# Nanobody design review: an Inovirus Gp2 family protein

The target was an Inovirus Gp2 family protein from Gammaproteobacteria.

Target sequence: MISQVNAMLTYHSKVILIRFDLRLYAYTVDNSVITKFNRILFKWLKRKYGLKRIGFMWCRELEKAKQQHYHYALMLDGHKVRHPHDILIKVKQIWNEQLQGSEFTPKRCYYNLKRDDYNSIARAIWRISYLAKTRGKGYKPSQTKNYGTSRIKPKSG

Starting nanobody, numbered sequentially along the chain: QVQLQESGGGLVQAGGSLRLSCAASGSISSDDPGGWYRQAPGKEREFVAAILPGGSLLYADSVKGRFTISRDNAKNTVYLQMNSLKPEDTAVYYCAVYMPLKDEQDYWGQGTQVTVSS

Predicted starting complex, target first:
Amino acid sequence: MISQVNAMLTYHSKVILIRFDLRLYAYTVDNSVITKFNRILFKWLKRKYGLKRIGFMWCRELEKAKQQHYHYALMLDGHKVRHPHDILIKVKQIWNEQLQGSEFTPKRCYYNLKRDDYNSIARAIWRISYLAKTRGKGYKPSQTKNYGTSRIKPKSG
Amino acid sequence: QVQLQESGGGLVQAGGSLRLSCAASGSISSDDPGGWYRQAPGKEREFVAAILPGGSLLYADSVKGRFTISRDNAKNTVYLQMNSLKPEDTAVYYCAVYMPLKDEQDYWGQGTQVTVSS
């Protein structure tokens, strides 16, 4: 989680971080739905905004009655994306209409991280750190991951 | 509702040490971020330190190597050990806890004054 925030900031002096939740009133044994969501969303983001890289992290939890719930954080070049509005509309379209997802919950807070403003970075990490909690608990091999993340390498030390 | 109470502030000479405590009246989880912020007169509140889910620690650059955050879950208490204090550390220090899975709200203490004399 922190490493991907830092990696994005090595390429971009400004990063926008957008939080939303995706819910499926069903259970599947794998995460193919979120992989397909990423593929569709990232294609659209690259076309619309000309993005060179897309940072993301999600964690999956199983709610009461075995419903899948994805907490999602998206990290984009803050010079090319200034407001989350059109992205959140597209996320809803992909999830509810194209993938037949049950519920999309936008988080009204988005975060503008600046490389030289540590308070902005700390505030974003404070909000998204819980997405990493299932990774840190009981480090043992599992058949299905409860999290996914981008693997952007830092530009250079 | 969680209520937070800071203690351990006071007046100290430059180079000295203080240990702040933040006691919670309700249960806090090791999965809830806990931390410290500070506000000097005429300045915006700034981040100081946090203990994050999974045990990762985060510090502002201005306090790295001098301040240490820790948590005692049995006592529902977060601590800030402040060493090598400087006059620039003078501020009201606020404890905070974020509860993303309960109600997605930050909870704040009332603050404790730390004054570092030169």

All structures and outcomes here were computed predictions, not laboratory measurements.

## Tyr98His

The first step put histidine in place of the binder's CDR3 Tyr98, which lay against target Trp126 and Arg127. The change was predicted to be strongly detrimental to binding relative to the starting design, which remained the reference (the best design so far).

Histidine touched the same residues, but the pose shifted, and binder Asp106 and Glu104 lost their bonds to target Trp126 and Lys107, respectively. The smaller, more polar ring probably supported this patch less well.

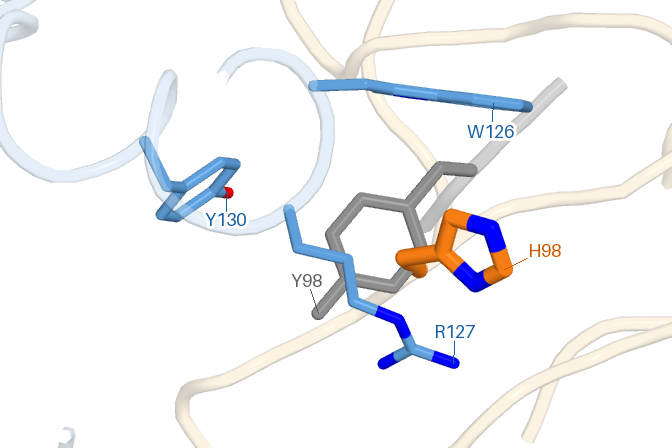
Tyr98His, with the old side chain in gray, the new one in orange, and target Trp126, Arg127 and Tyr130 in blue. These views use one predicted model apiece and draw its polar contacts as dashes; a bond that most other predictions lack is treated as absent in the text.

## Leu58Ser

CDR2 Leu58, which rested on target Tyr118, Ala122 and Ile125, became serine. Following this change, the modelled complex showed impaired binding.

Serine hydrogen-bonded to Tyr118 but gave up the packing, and binder Glu104 lost its salt bridge. A polar bond apparently could not replace leucine's cover of this hydrophobic helical surface.

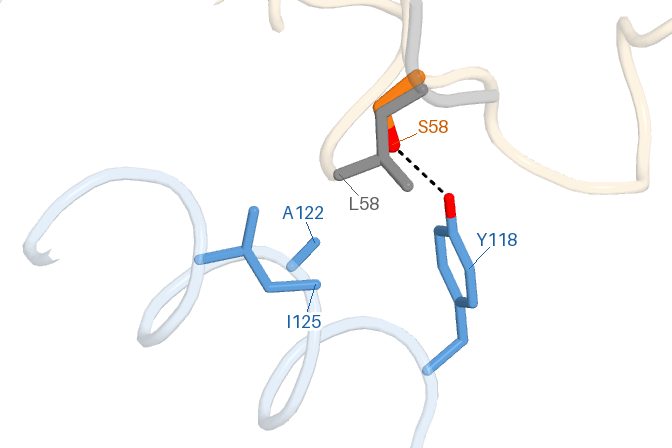
Leu58Ser beside target Tyr118, Ala122 and Ile125.

## Glu104Asp

This step shortened CDR3 Glu104, which paired with target Lys107 but sat near the like charge of target Asp21. The prediction was for essentially unchanged binding, and the change was not kept.

Aspartate avoided Asp21 and formed salt bridges with target Lys107 and Arg108. These flexible charged groups may have been too well solvated for the extra pairing to matter.

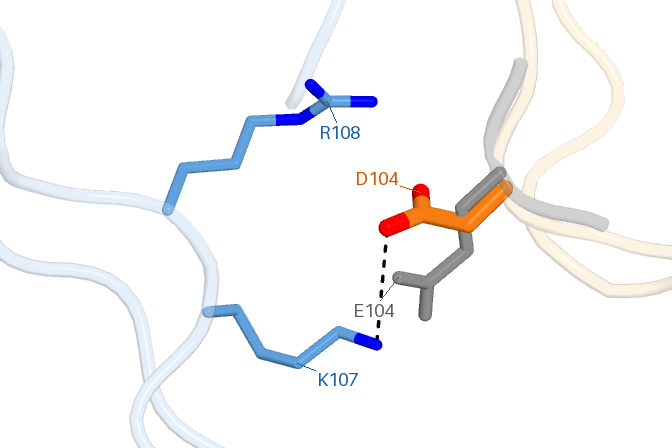
Glu104Asp with target Lys107 and Arg108.

## Tyr59Met

Methionine replaced CDR2 Tyr59, which made a backbone hydrogen bond to target Tyr118. The change was predicted to be neutral for binding, so tyrosine stayed.

The bond persisted, suggesting that it depended little on the side chain.

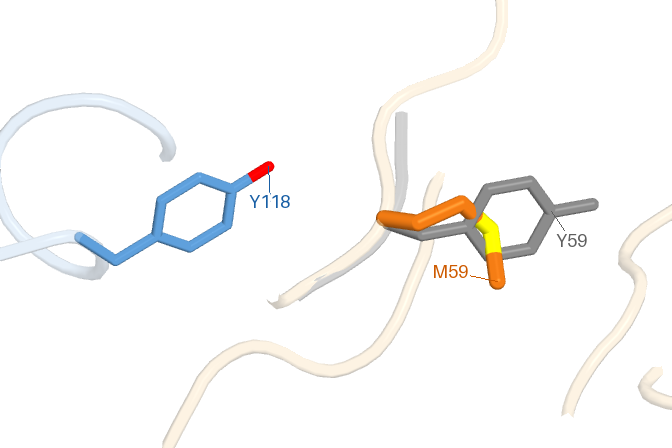
Tyr59Met next to target Tyr118.

## Pro53Leu

CDR2 Pro53, seated against target Ser129 and Tyr130, became leucine. Afterwards, the complex showed severely impaired binding in the prediction.

The binder could not be placed reliably, leaving no contacts to interpret. Proline restricts the backbone and may have held the loop in shape.

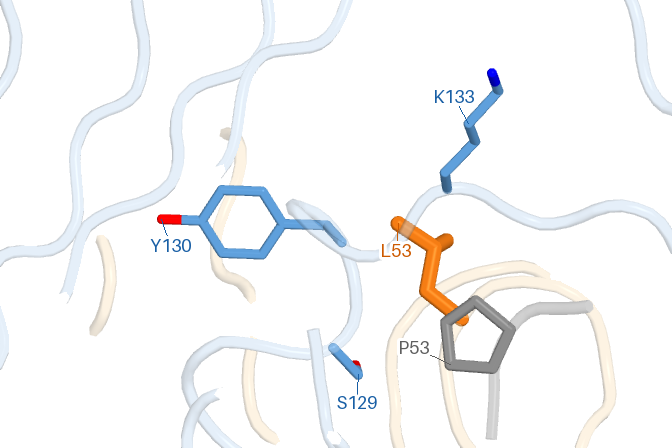
Pro53Leu near target Ser129, Tyr130 and Lys133.

## Pro53Phe

The same proline on target Ser129 and Tyr130 was next changed to phenylalanine. The computed verdict was weaker binding than the reference.

Phenylalanine kept those contacts, added a backbone hydrogen bond to Ser129 and reached target Lys133, which lost its contact with binder Asp31. The gains seemingly did not repay the loss of proline's rigidity. Since the smaller leucine fared worse, bulk alone was not the explanation.

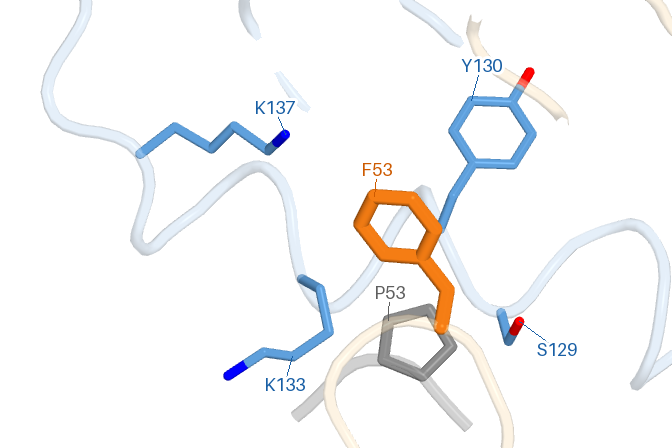
Pro53Phe among target Ser129, Tyr130, Lys133 and Lys137.

## Gly34Thr

Threonine replaced CDR1 Gly34, which only grazed target Trp126. The change was predicted to benefit binding, and this design became the reference.

Threonine also made little contact with Trp126, and binder Leu58 slipped off target Tyr118, so the contacts did not explain the gain. A β-branched residue may have steadied a backbone that glycine left flexible.

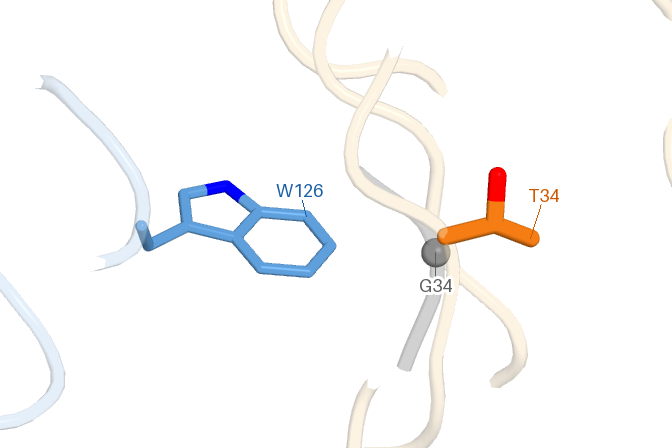
Gly34Thr beside target Trp126.

## Tyr98Leu

Binder Tyr98, lying against target Trp126 and Arg127, became leucine. Following the change, modelled binding was greatly impaired.

No dependable binding geometry emerged. With histidine also faring poorly, the position appeared to need a large aromatic side chain, which can present a broad face to both tryptophan and arginine.

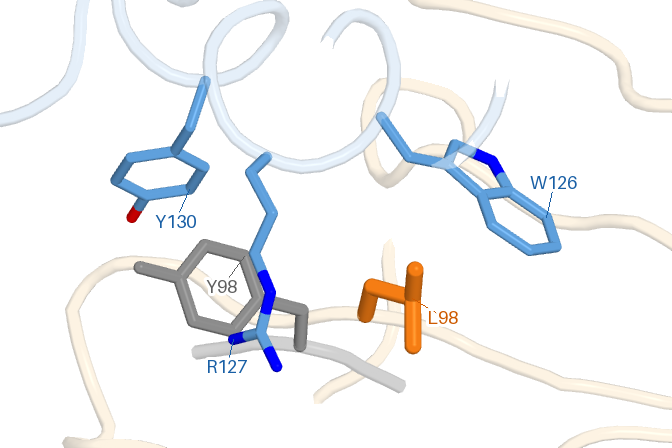
Tyr98Leu with target Trp126, Arg127 and Tyr130.

## Pro53Val

This step substituted valine for binder Pro53, at target Ser129 and Tyr130. The prediction was for weakened binding relative to the reference.

Valine touched both residues and target Lys133. Because packing survived, the cost again seemed to lie in losing proline's backbone constraint.

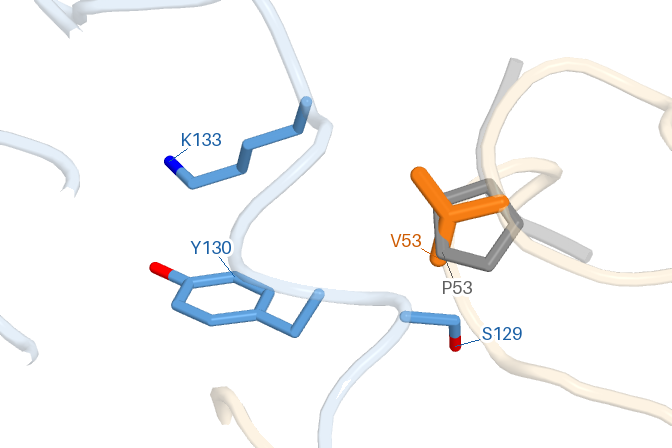
Pro53Val against target Ser129, Tyr130 and Lys133.

## Asp106Ser

Serine replaced CDR3 Asp106, which hydrogen-bonded to target Trp126 and formed a salt bridge with target Arg127. The change was computed to be highly detrimental to binding.

The binder's placement became uncertain. A short, neutral hydroxyl presumably could not stand in for a carboxylate that engaged both tryptophan and arginine.

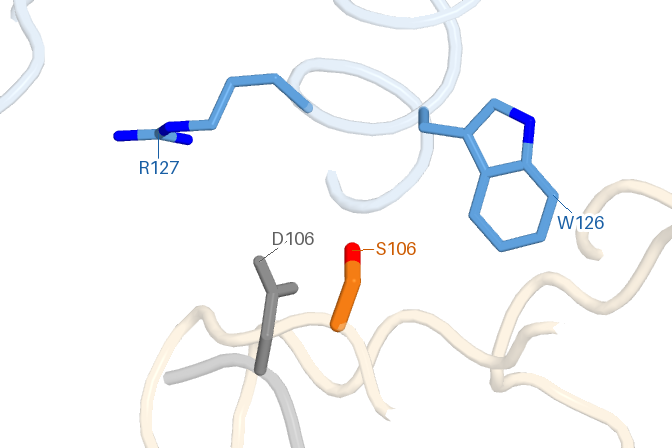
Asp106Ser near target Trp126 and Arg127.

## Pro100Phe

CDR3 Pro100, which touched only target Tyr130, became phenylalanine. With this change, the modelled complex showed improved binding, and the design, still carrying Thr34, became the reference.

The ring retained Tyr130 and extended to target Arg19, His71 and Leu131, probably filling space between helix and strands that proline could not reach. Elsewhere, binder Asp31 met Tyr130, binder Glu104 paired with Arg19, and framework Arg45 gained a backbone hydrogen bond to target Asn119.

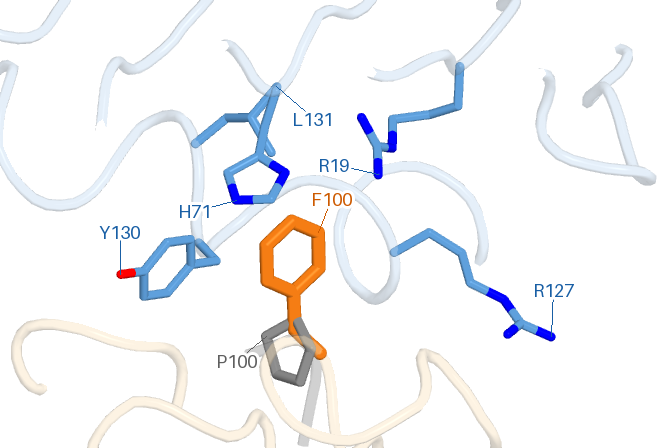
Pro100Phe among target Arg19, His71, Arg127, Tyr130 and Leu131.

## Asp106Gly

Glycine replaced binder Asp106, which now bridged target Arg123 and Arg127 while hydrogen-bonding to Trp126. The computed verdict was much weaker binding than the new reference.

The complex had no trustworthy arrangement. As with serine, removing the counter-charge to the arginines was the likely cause, perhaps compounded by glycine's flexibility.

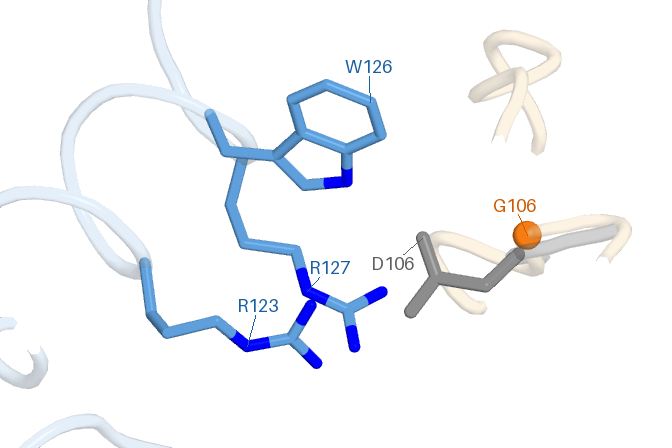
Asp106Gly, laid onto the earlier design's pose, with target Arg123, Trp126 and Arg127.

## Tyr59Trp

Binder Tyr59, with its backbone hydrogen bond to target Tyr118, was enlarged to tryptophan. The change was predicted to be about neutral for binding and was not carried forward.

That bond held, although the one between binder Arg45 and target Asn119 disappeared. As with methionine, side-chain identity seemed to matter little.

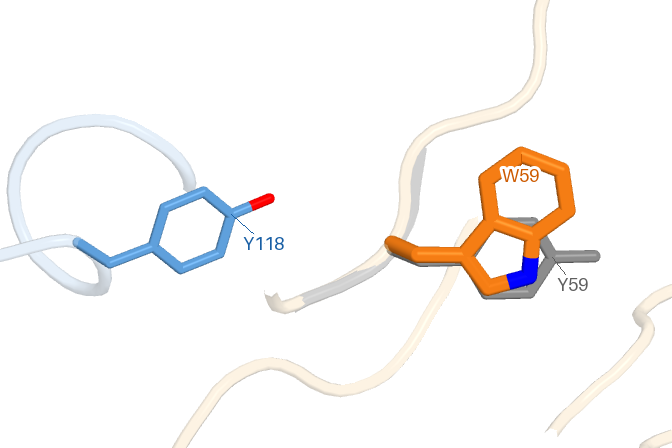
Tyr59Trp next to target Tyr118.

## Phe100Leu

Leucine replaced binder Phe100, which contacted target Arg19, His71, Tyr130 and Leu131. Following this step, the complex showed sharply impaired predicted binding.

Only the Tyr130 contact remained. Hydrophobicity was apparently insufficient without the reach and flat face of an aromatic ring.

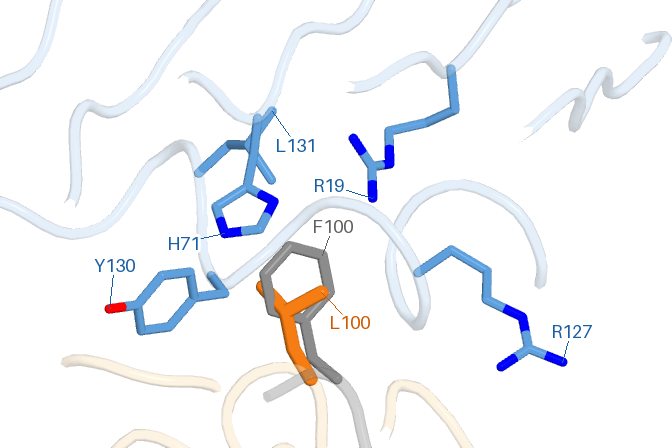
Phe100Leu with target Arg19, His71, Arg127, Tyr130 and Leu131.

## Asp106Met

Binder Asp106, the polar partner of target Arg123, Trp126 and Arg127, became methionine. The prediction was for far weaker binding than the reference.

Methionine lay against Trp126 and Arg127 without the salt bridges or hydrogen bond, and binder Glu104 parted from target Lys107. Together with serine and glycine, this pointed to a need for the carboxylate itself.

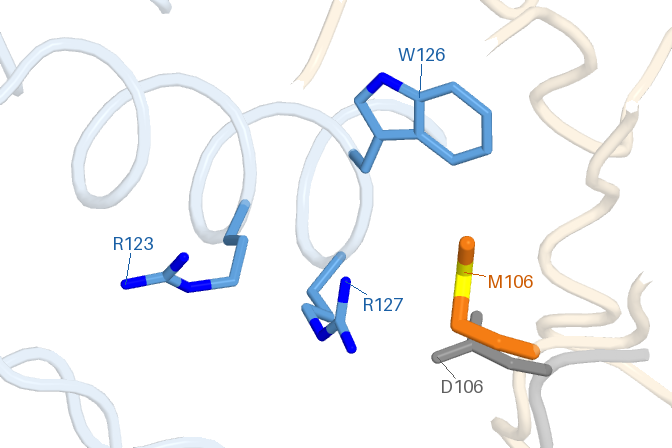
Asp106Met beside target Arg123, Trp126 and Arg127.

## Pro33Trp

Tryptophan replaced CDR1 Pro33, which rested on target Trp126. The change was predicted to be very harmful to binding.

The model could not settle on a placement. The indole may have crowded the target helix, or the loop may have needed proline's rigidity.

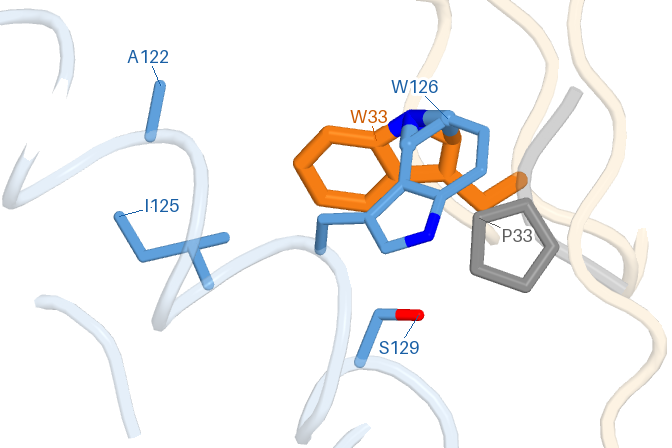
Pro33Trp near target Ala122, Ile125, Trp126 and Ser129.

## Phe100Tyr

This step added a hydroxyl to binder Phe100, amid target Arg19, His71, Tyr130 and Leu131. The resulting complex showed impaired binding in the model.

Tyrosine kept His71 and Tyr130 and hydrogen-bonded to target Arg19 and Asp21, but lost Leu131. Binder Asp31 also lost its Tyr130 contact and its salt bridge to target Lys133, and binder Arg45 its bond to target Asn119. Accommodating the hydroxyl probably cost more than the new bonds returned.

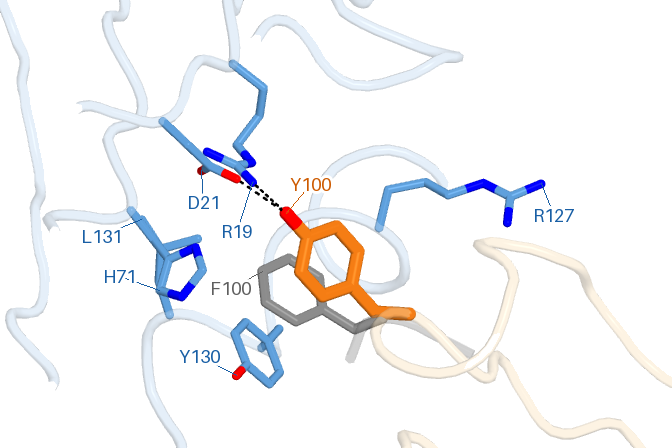
Phe100Tyr among target Arg19, Asp21, His71, Arg127, Tyr130 and Leu131.

## Gly35Tyr

CDR1 Gly35, in marginal contact with target Trp126, became tyrosine. The computed verdict was greatly weakened binding relative to the reference.

No reliable complex was obtained. There may have been no room for a large ring so near Trp126.

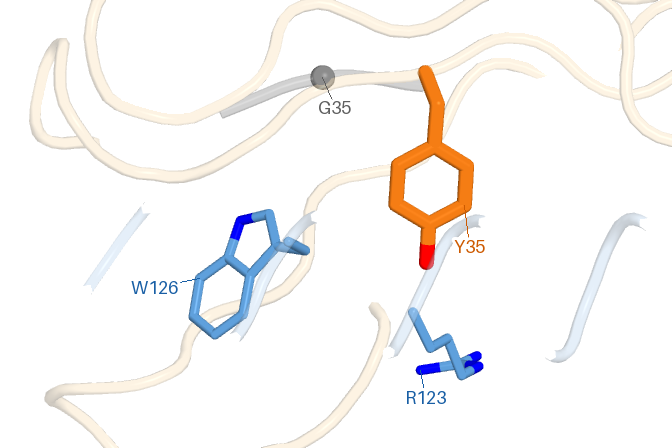
Gly35Tyr with target Arg123 and Trp126.

## Gly34Thr with Pro100Phe

The best design carried Gly34Thr and Pro100Phe. It was predicted to bind better than the starting nanobody, with a confidently modelled interface.

Final sequence: QVQLQESGGGLVQAGGSLRLSCAASGSISSDDPTGWYRQAPGKEREFVAAILPGGSLLYADSVKGRFTISRDNAKNTVYLQMNSLKPEDTAVYYCAVYMFLKDEQDYWGQGTQVTVSS

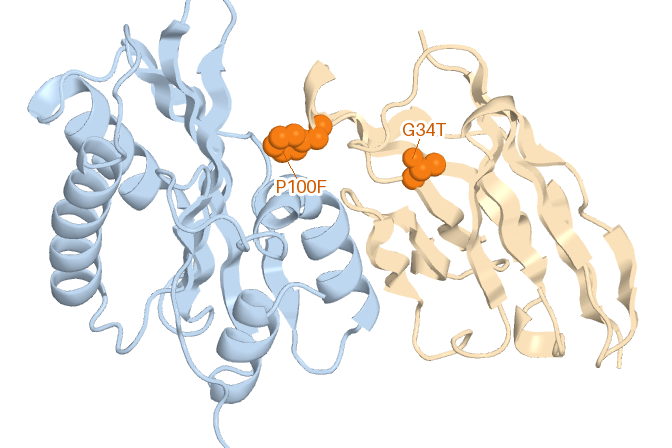
The whole final complex, with the target in pale blue, the binder in pale orange, and the Gly34Thr and Pro100Phe side chains as orange spheres.

The predictions favored a binder built around the target's helical surface from Tyr118 to Lys133, centered on Trp126. In CDR3, they favored a large aromatic at 98 against target Trp126 and Arg127, a carboxylate at 106 for target Arg123, Trp126 and Arg127, and phenylalanine at 100 reaching target Arg19, His71 and Leu131. Elsewhere in the binder, they preferred hydrophobic leucine at 58, prolines at 33 and 53, and threonine over glycine at 34. Position 59 tolerated other large side chains, and 104 accepted either acidic residue.

The changes to avoid, on these predictions, were neutralizing 106, shrinking the aromatics at 98 or 100, replacing Pro53, and putting bulky rings at 33 or 35. Trading nonpolar packing for hydrogen bonds was disfavored at both 58 and 100.